Nanobody edits against a Leptospiraceae ferredoxin domain protein

The target is a (2Fe-2S) ferredoxin domain-containing protein from a Leptospiraceae bacterium: MENYYESHIFVCENQREPGKRISCGNQNSLEIRNYLKSEVKGRGLSKKIRINSSGCLDRCEEGPVLVAYPKGDWFCIHNLEEAERFLENYVYSENKESISNLELKKTRE

The starting binder is a 124-residue nanobody (VHH), numbered sequentially along its chain: QVQLVESGGGSVQAGGSLRLSCAASGSTISTYAMAWFRQAPGKGREGVAVIVVRPRYADAVKGRFTISQDNAKNTLYLQMNSLKPEDTAMYYCAAVPIGRYNSGSLSPEFYDYWGQGTQVTVSS

In silico complex, binder last:
């Protein structure tokens, strides 16, 4: 069965007030999401690859997180250089192993 | 499905510059990983540069060559500066759909579509 998008990526942009629990929005996730979306749109791939913001994904303590479907893979992306590597090696290629240092566990434990 | 036609080759003295163009038709190049390869006489085809998110280059051309693409013109470019006699080769434009791209590879077996080539000759 074909999915509506070949890749659907949710970038956590949850923000919390100062002094509260750490959040992805306080860790620059908006810049990361804007970059990813702009790159995909600039290549004319928006019908195949979707970049959405999300609220809390319950993993903000692991850094700015995103999750990609349909595979259910999780990543922590701290800056634009890591976002470039994510696009090139995961979204645009099947070379997840080259960015394994950015990958988070898919299961709880 | 994409057709690629290179142009801009020619003869130049060492230290000179050339700009190669690869005009694409039949598909938009923004959905492909685009690359330049070259083949010197008696040698195999070797990767020169590839562009997907960022440009990547063979060590032999870093700092001298620049790959770029203009999606509006559906054209890939290779700016070659500080040319050396060892840059003499037939230069080829190559493409592979993004979904089949193997990142980090400048190997010719990973590219599906090829142009006919344009000759670059650098005299000393």
């Amino acid at each position: 069965m074909e999915n509506y998008y070949e890749s659907h990526i949710f970038v956590c942009e949850n923000q919390r007030e100062p002094g509260k629990r750490i959040s992805c929005g306080n860790q620059n996730s908006l810049e990361i999401r804007n970059y990813l979306k702009s790159e995909v749109k600039g290549r004319g791939l928006s019908k195949k690859i979707r970049i959405n913001s999300s609220g809390c994904l319950d993993r903000c303590e692991e850094g700015p997180v995103l999750v990609a479907y349909p595979k259910g893979d999780w990543f922590c992306i701290h800056n634009l250089e890591e976002a470039e590597r994510f696009l090139e090696n995961y979204v645009y290629s099947e070379n997840k192993e080259s960015i394994s240092n950015l990958e988070l566990k898919k299961t709880r434990e | 499905q994409v057709q690629l036609v290179e142009s801009g080759g020619g003869s130049v003295q060492a230290g000179g510059s050339l700009r190669l163009s690869c005009a694409a038709s039949g598909s938009t190049i923004s959905t492909y990983a685009m690359a330049w390869f070259r083949q010197a006489p008696g040698k195999g085809r070797e990767g020169v540069a590839v562009i997907v998110v960022r440009p990547r280059y063979a060590d032999a051309v870093k700092g001298r060559f620049t790959i770029s693409q203009d999606n509006a013109k559906n054209t890939l470019y290779l700016q070659m500066n500080s040319l050396k006699p060892e840059d003499t080769a037939m230069y080829y434009c190559a493409a592979v759909p993004i979904g089949r791209y193997n990142s980090g590879s400048l190997s010719p077996e990973f590219y599906d579509y090829w142009g006919q080539g344009t000759q670059v000759t650098v005299s000393s």

The site on the target comprises helical residues Y35, E39, R43, E84, L87, E88, N89, V91 and Y92, and loop residues G44, L45, S93, E94 and N95. All structures and effects on binding are computed, not measured. Each variant is built on and compared with the reference, the best design so far. This is initially the starting binder, which has no reliable modeled position on the target.

If the binder takes on G99->Y in CDR3, its engagement with the target will likely be impaired. The edit puts a large ring on a flexible backbone position, but neither version docks reliably, so contacts cannot explain the loss.

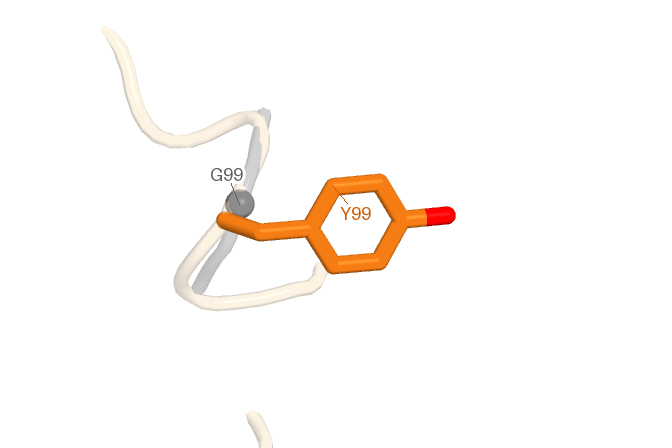
G99->Y, with the old binder laid onto the new pose and no target residue near enough to draw; close-ups show old side chains in gray, new ones in orange and target residues in blue. Only one of the repeated predictions is pictured each time, with dashes for its possible hydrogen bonds; the discussion ignores those that don't recur across predictions.

Predicted affinity following V52->Y in CDR2 turns out lower. A small branched side chain becomes a bulky aromatic one, and the binder's placement stays uncertain.

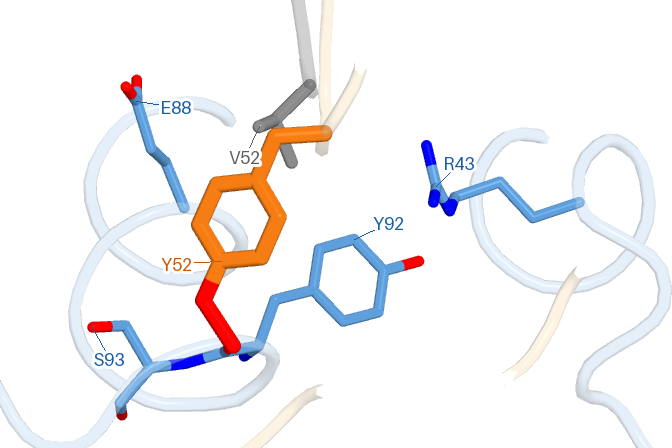
V52->Y with target R43, E88, Y92 and S93.

The modeled complex suggests that T31->D in CDR1 loosens binding relative to the reference. The added negative charge yields no dependable pose, leaving the cause open.

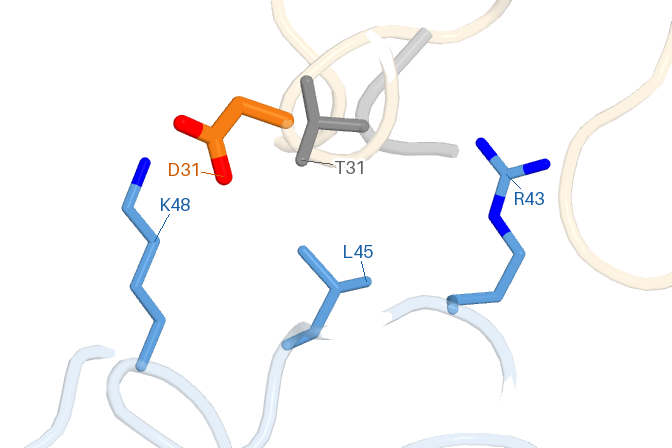
T31->D with target R43, L45 and K48.

With V53->F in CDR2, the binder is predicted to hold the target less firmly. The side chain stays hydrophobic but grows, and there are again no trustworthy contacts to compare.

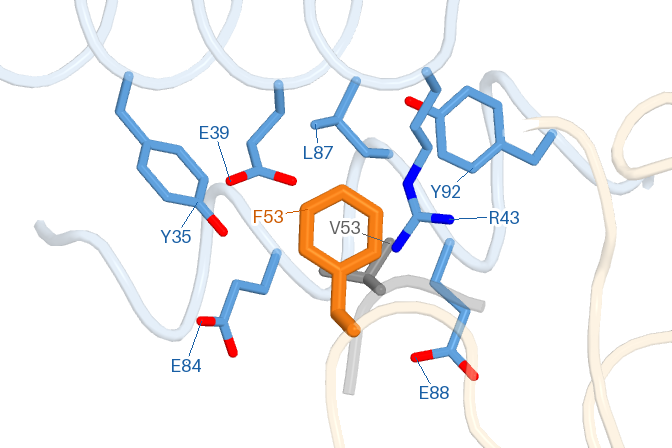
V53->F with target Y35, E39, R43, E84, E88 and Y92.

If the binder takes on I29->S/R100->K/Y111->F, its engagement will likely be preserved. A polar swap in CDR1 and two conservative swaps in CDR3 leave the pose unresolved. The starting binder remains the reference.

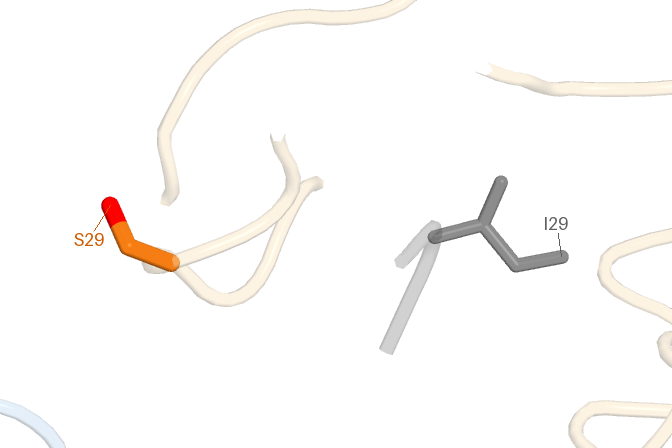
I29->S, with the old binder laid onto the new pose and no target residue in range.

Computed affinity following V52->I/I98->L/G104->T turns out higher, and a defined pose appears. Binder I52 lies against target E88 and Y92 and forms a backbone hydrogen bond to target R43. In CDR3, L98 rests on target R43 and Y92, while T104 contacts target E88 and hydrogen bonds to target N95. Aliphatic side chains plausibly suit the tyrosine ring and the hydrocarbon stems of the charged residues, and a hydroxyl suits the asparagine amide. No single edit can be credited, and all three pass into the new reference.

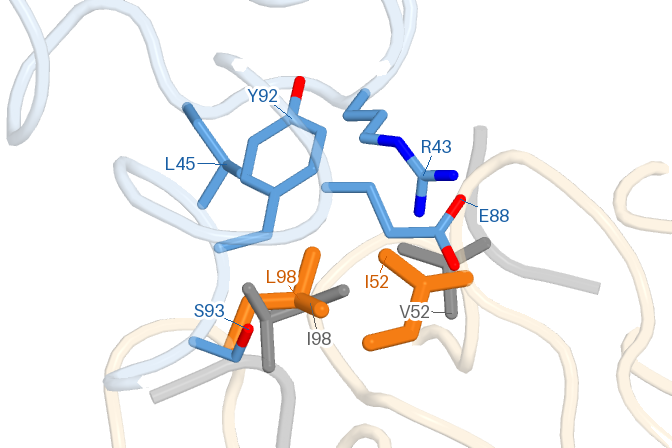
V52->I and I98->L with target R43, L45, E88, Y92 and S93.

The modeled complex suggests that G99->V greatly loosens binding. In the reference, binder G99 makes a backbone-to-backbone hydrogen bond with target Y92, whereas the valine variant has no reliable pose. This close approach may need glycine's small size or flexibility, which also fits the earlier result with tyrosine.

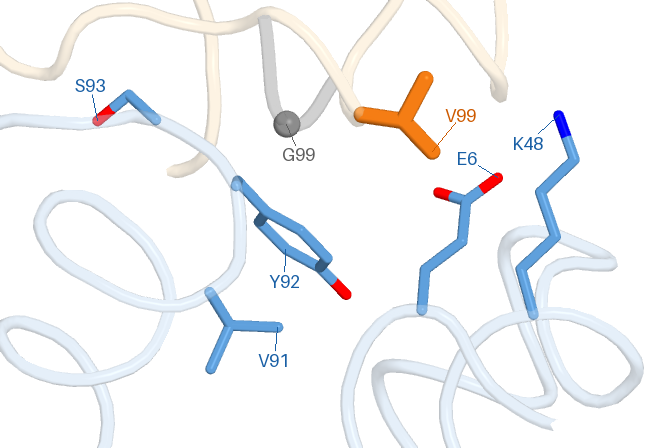
G99->V, laid onto the earlier design's pose, with target V91, Y92 and S93.

With R100->K in CDR3, the binder is expected to hold the target much more firmly. The arginine grazes target Y92, S93 and E94, and the lysine only brushes E94. Elsewhere, binder V53 gains a backbone hydrogen bond to target E88. The slimmer side chain may let the loops seat better while keeping a positive charge, though such light contacts hardly explain so large a gain. The same edit brought no evident benefit as part of the earlier, undocked triple variant. K100 is carried forward.

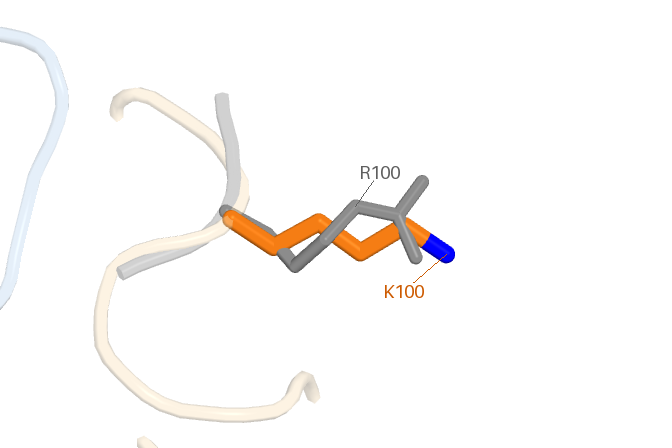
R100->K, with no target residue close enough to draw.

If the binder takes on T104->S, its engagement will likely be severely impaired. Serine keeps the hydrogen bond to target N95, but binder V53 and R54 lose their backbone hydrogen bonds to target E88. In this reference, the threonine methyl group may help maintain an arrangement that supports CDR2.

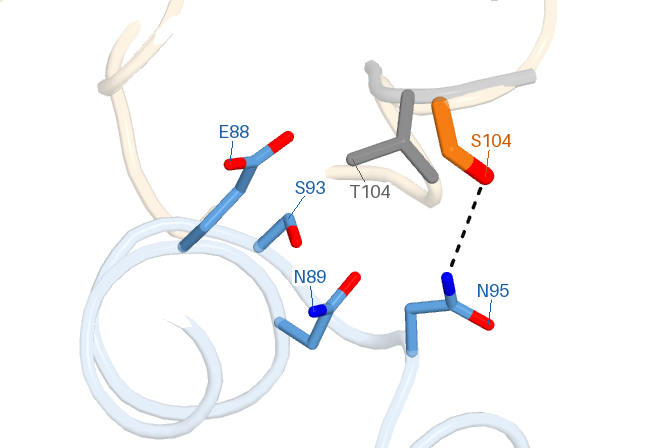
T104->S with target E88, N89, S93 and N95.

Predicted affinity following I52->P/V53->H/Y101->R turns out far lower, and the pose is no longer dependable. In the reference, binder I52 and V53 both cover target E88 and Y92, and binder Y101 pairs its backbone with that of target E94. Proline restricts the backbone, histidine adds a polar ring and arginine adds charge, but their effects cannot be separated.

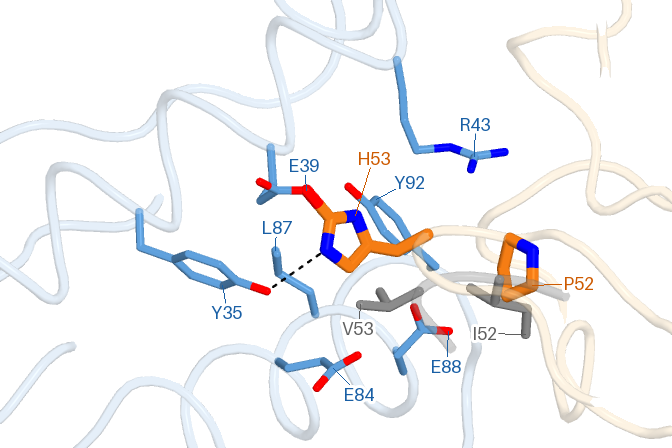
V53->H and I52->P with target Y35, E39, R43, E84, E88 and Y92.

The modeled complex suggests that T104->A sharply loosens binding. Lacking a hydroxyl, alanine gives up the hydrogen bond to target N95 and only skims target S93. Target E88 also loses its backbone hydrogen bond with binder V53 and its salt bridge with binder R56, so the disturbance again reaches CDR2.

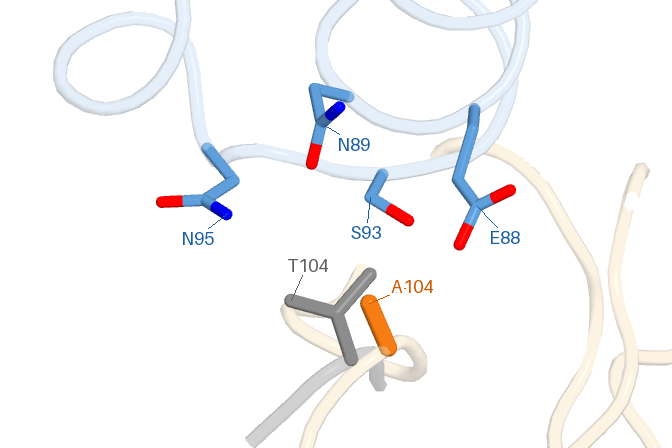
T104->A with target E88, N89, S93 and N95.

With T104->K, the binder is predicted to hold the target far less firmly. The long, charged lysine finds no stable partner in place of target N95. Binder N102 also comes away from N95, and the backbone bond from binder V53 to target E88 disappears. All three replacements at 104 lose that bond, which suggests it matters in this reference.

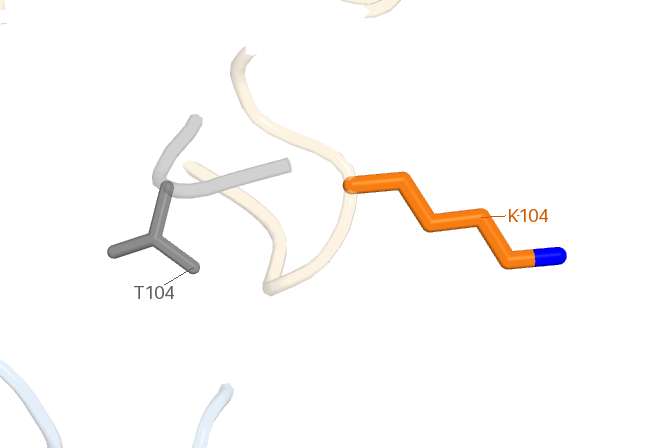
T104->K, with the old binder laid onto the new pose and no target residue in range.

If the binder takes on V53->I, its engagement will likely be enhanced. Isoleucine retains valine's packing against target E84, E88 and Y92 and its backbone bond to E88, and also reaches target E39. One extra carbon probably fills the space between the target's helices more fully, without the bulk of phenylalanine. This variant becomes the reference.

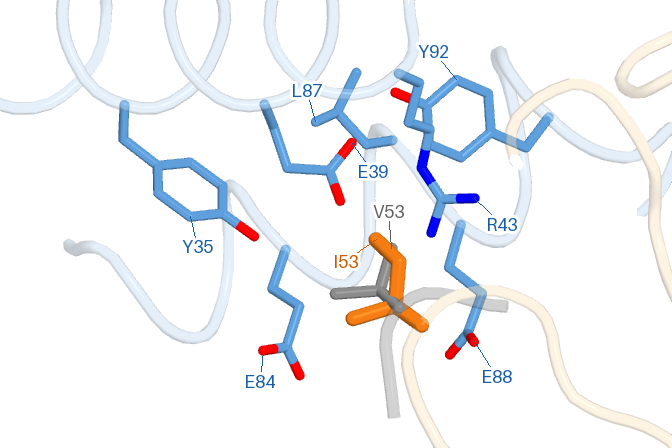
V53->I with target Y35, E39, R43, E84, E88 and Y92.

Computed affinity following I52->Y turns out much lower. The isoleucine sits against target E88 and Y92 with a backbone bond to target R43, whereas tyrosine leaves no credible pose. Tyrosine at 52 also fared worse in the starting binder, so the ring is probably too large here.

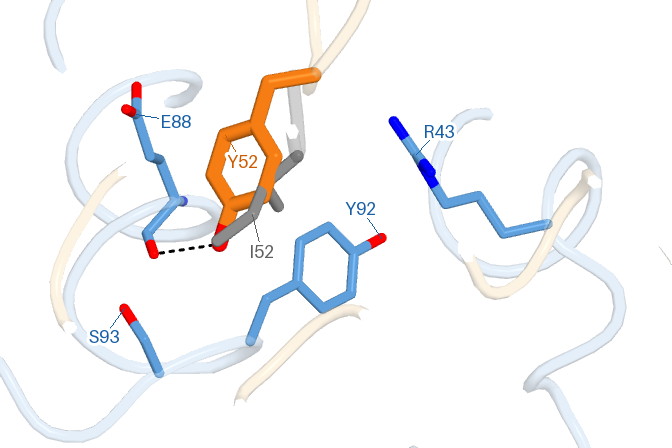
I52->Y with target R43, E88, Y92 and S93.

The modeled complex suggests that I53->Y/L98->Y/G99->I greatly loosens binding, and the binder no longer docks reliably. All three original residues contact target Y92, by packing at 53 and 98 and through the backbone at 99, and each replacement is larger. Crowding is a reasonable inference, but no one edit can be singled out.

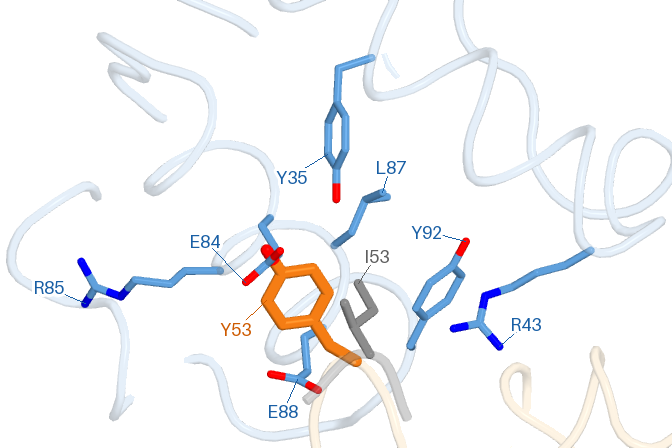
I53->Y, laid onto the earlier design's pose, with target Y35, R43, E84, E88 and Y92.

With S103->T in CDR3, the binder is expected to hold the target about as firmly. Both residues form a backbone hydrogen bond to target S93, which appears indifferent to the added methyl group. The reference keeps S103.

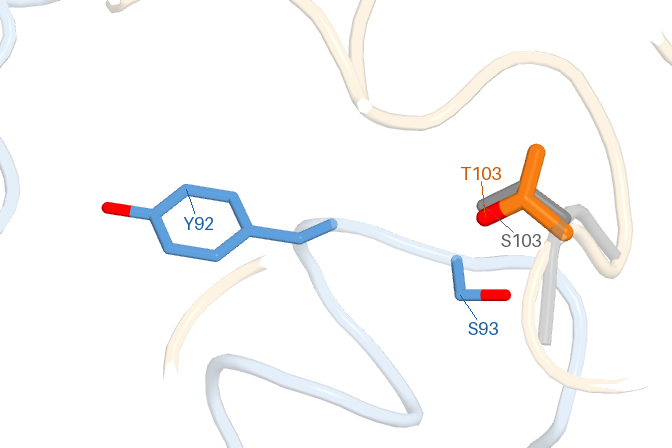
S103->T with target Y92 and S93.

If the binder takes on T104->S, now alongside I53, its engagement will likely be preserved. Serine keeps the hydrogen bond to target N95 and adds a backbone bond to target S93, and this time the bonds from CDR2 to target E88 survive. The same edit was very costly with V53, so the fuller packing of I53 may make the threonine methyl dispensable. The reference keeps T104.

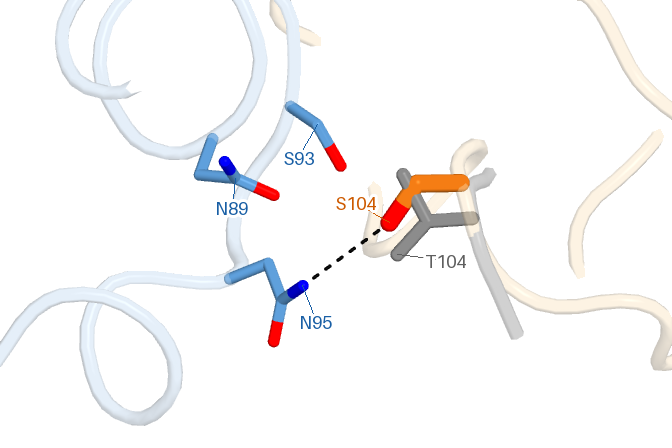
T104->S with target N89, S93 and N95.

Predicted affinity following T31->Y turns out essentially unchanged. Threonine rests on target L45, and tyrosine extends the contact to target G44. This part of the interface seems to have room for a ring without rewarding it, and the edit is not kept.

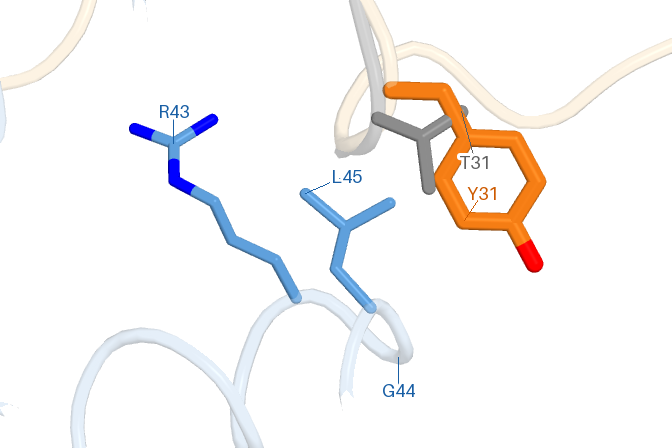
T31->Y with target R43, G44 and L45.

The modeled complex suggests that I52->V/N102->I/T104->G loosens binding. Valine at 52 keeps the same target partners. Binder N102 hydrogen bonds to target S93 and lies against target E94 and N95, but isoleucine only grazes S93, and glycine at 104 makes no lasting contact. Binder S103 gains a hydrogen bond to target N89, while binder L98 leaves target R43. The lost polar contacts are a plausible cause, although the edits are not tested separately.

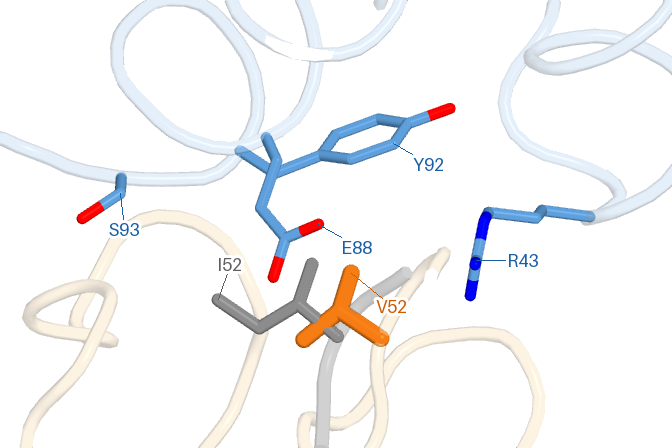
I52->V with target R43, E88, Y92 and S93.

The best design overall carries V52->I/V53->I/I98->L/R100->K/G104->T. It is predicted to bind far better than the starting binder, with moderate confidence in the modeled interface.

Its sequence is: QVQLVESGGGSVQAGGSLRLSCAASGSTISTYAMAWFRQAPGKGREGVAVIIIRPRYADAVKGRFTISQDNAKNTLYLQMNSLKPEDTAMYYCAAVPLGKYNSTSLSPEFYDYWGQGTQVTVSS

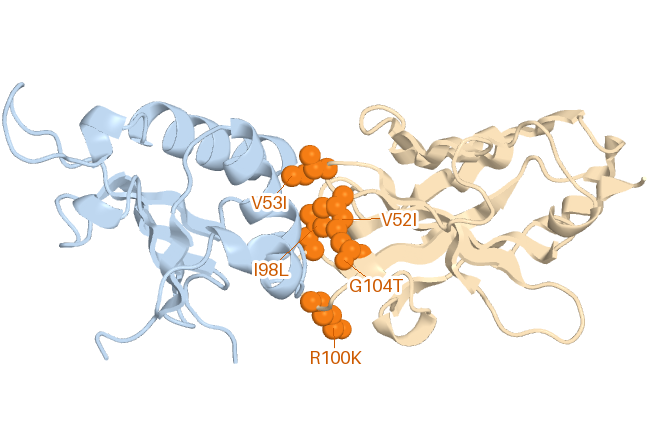
The final complex, with the target in pale blue, the binder in pale orange and side chains that differ from the start as orange spheres.

For this target, the predictions favor medium-sized aliphatic side chains around its Y92, supplied by binder I52, I53 and L98, which between them also cover target E39, R43, E84 and E88. Next to them, binder R54 and R56 form salt bridges with target E84 and E88 respectively, and binder S30 hydrogen bonds to target R43. These three positions were never varied, so their value is inferred from contacts alone.

Along the target segment from Y92 to N95, the predictions favor close backbone contact through binder G99, Y101 and S103, together with small polar side chains: asparagine at 102 and a hydroxyl at 104. Threonine is the safer choice at 104, since serine matches it only alongside I53. Lysine is preferred to arginine at 100 in the docked binder, while 31 tolerates tyrosine and 103 tolerates threonine. The predictions argue against aromatic rings at 52 and 53, replacing the glycine at 99, dropping the hydroxyl at 104, and edits that cost CDR2 its backbone hydrogen bonds to target E88.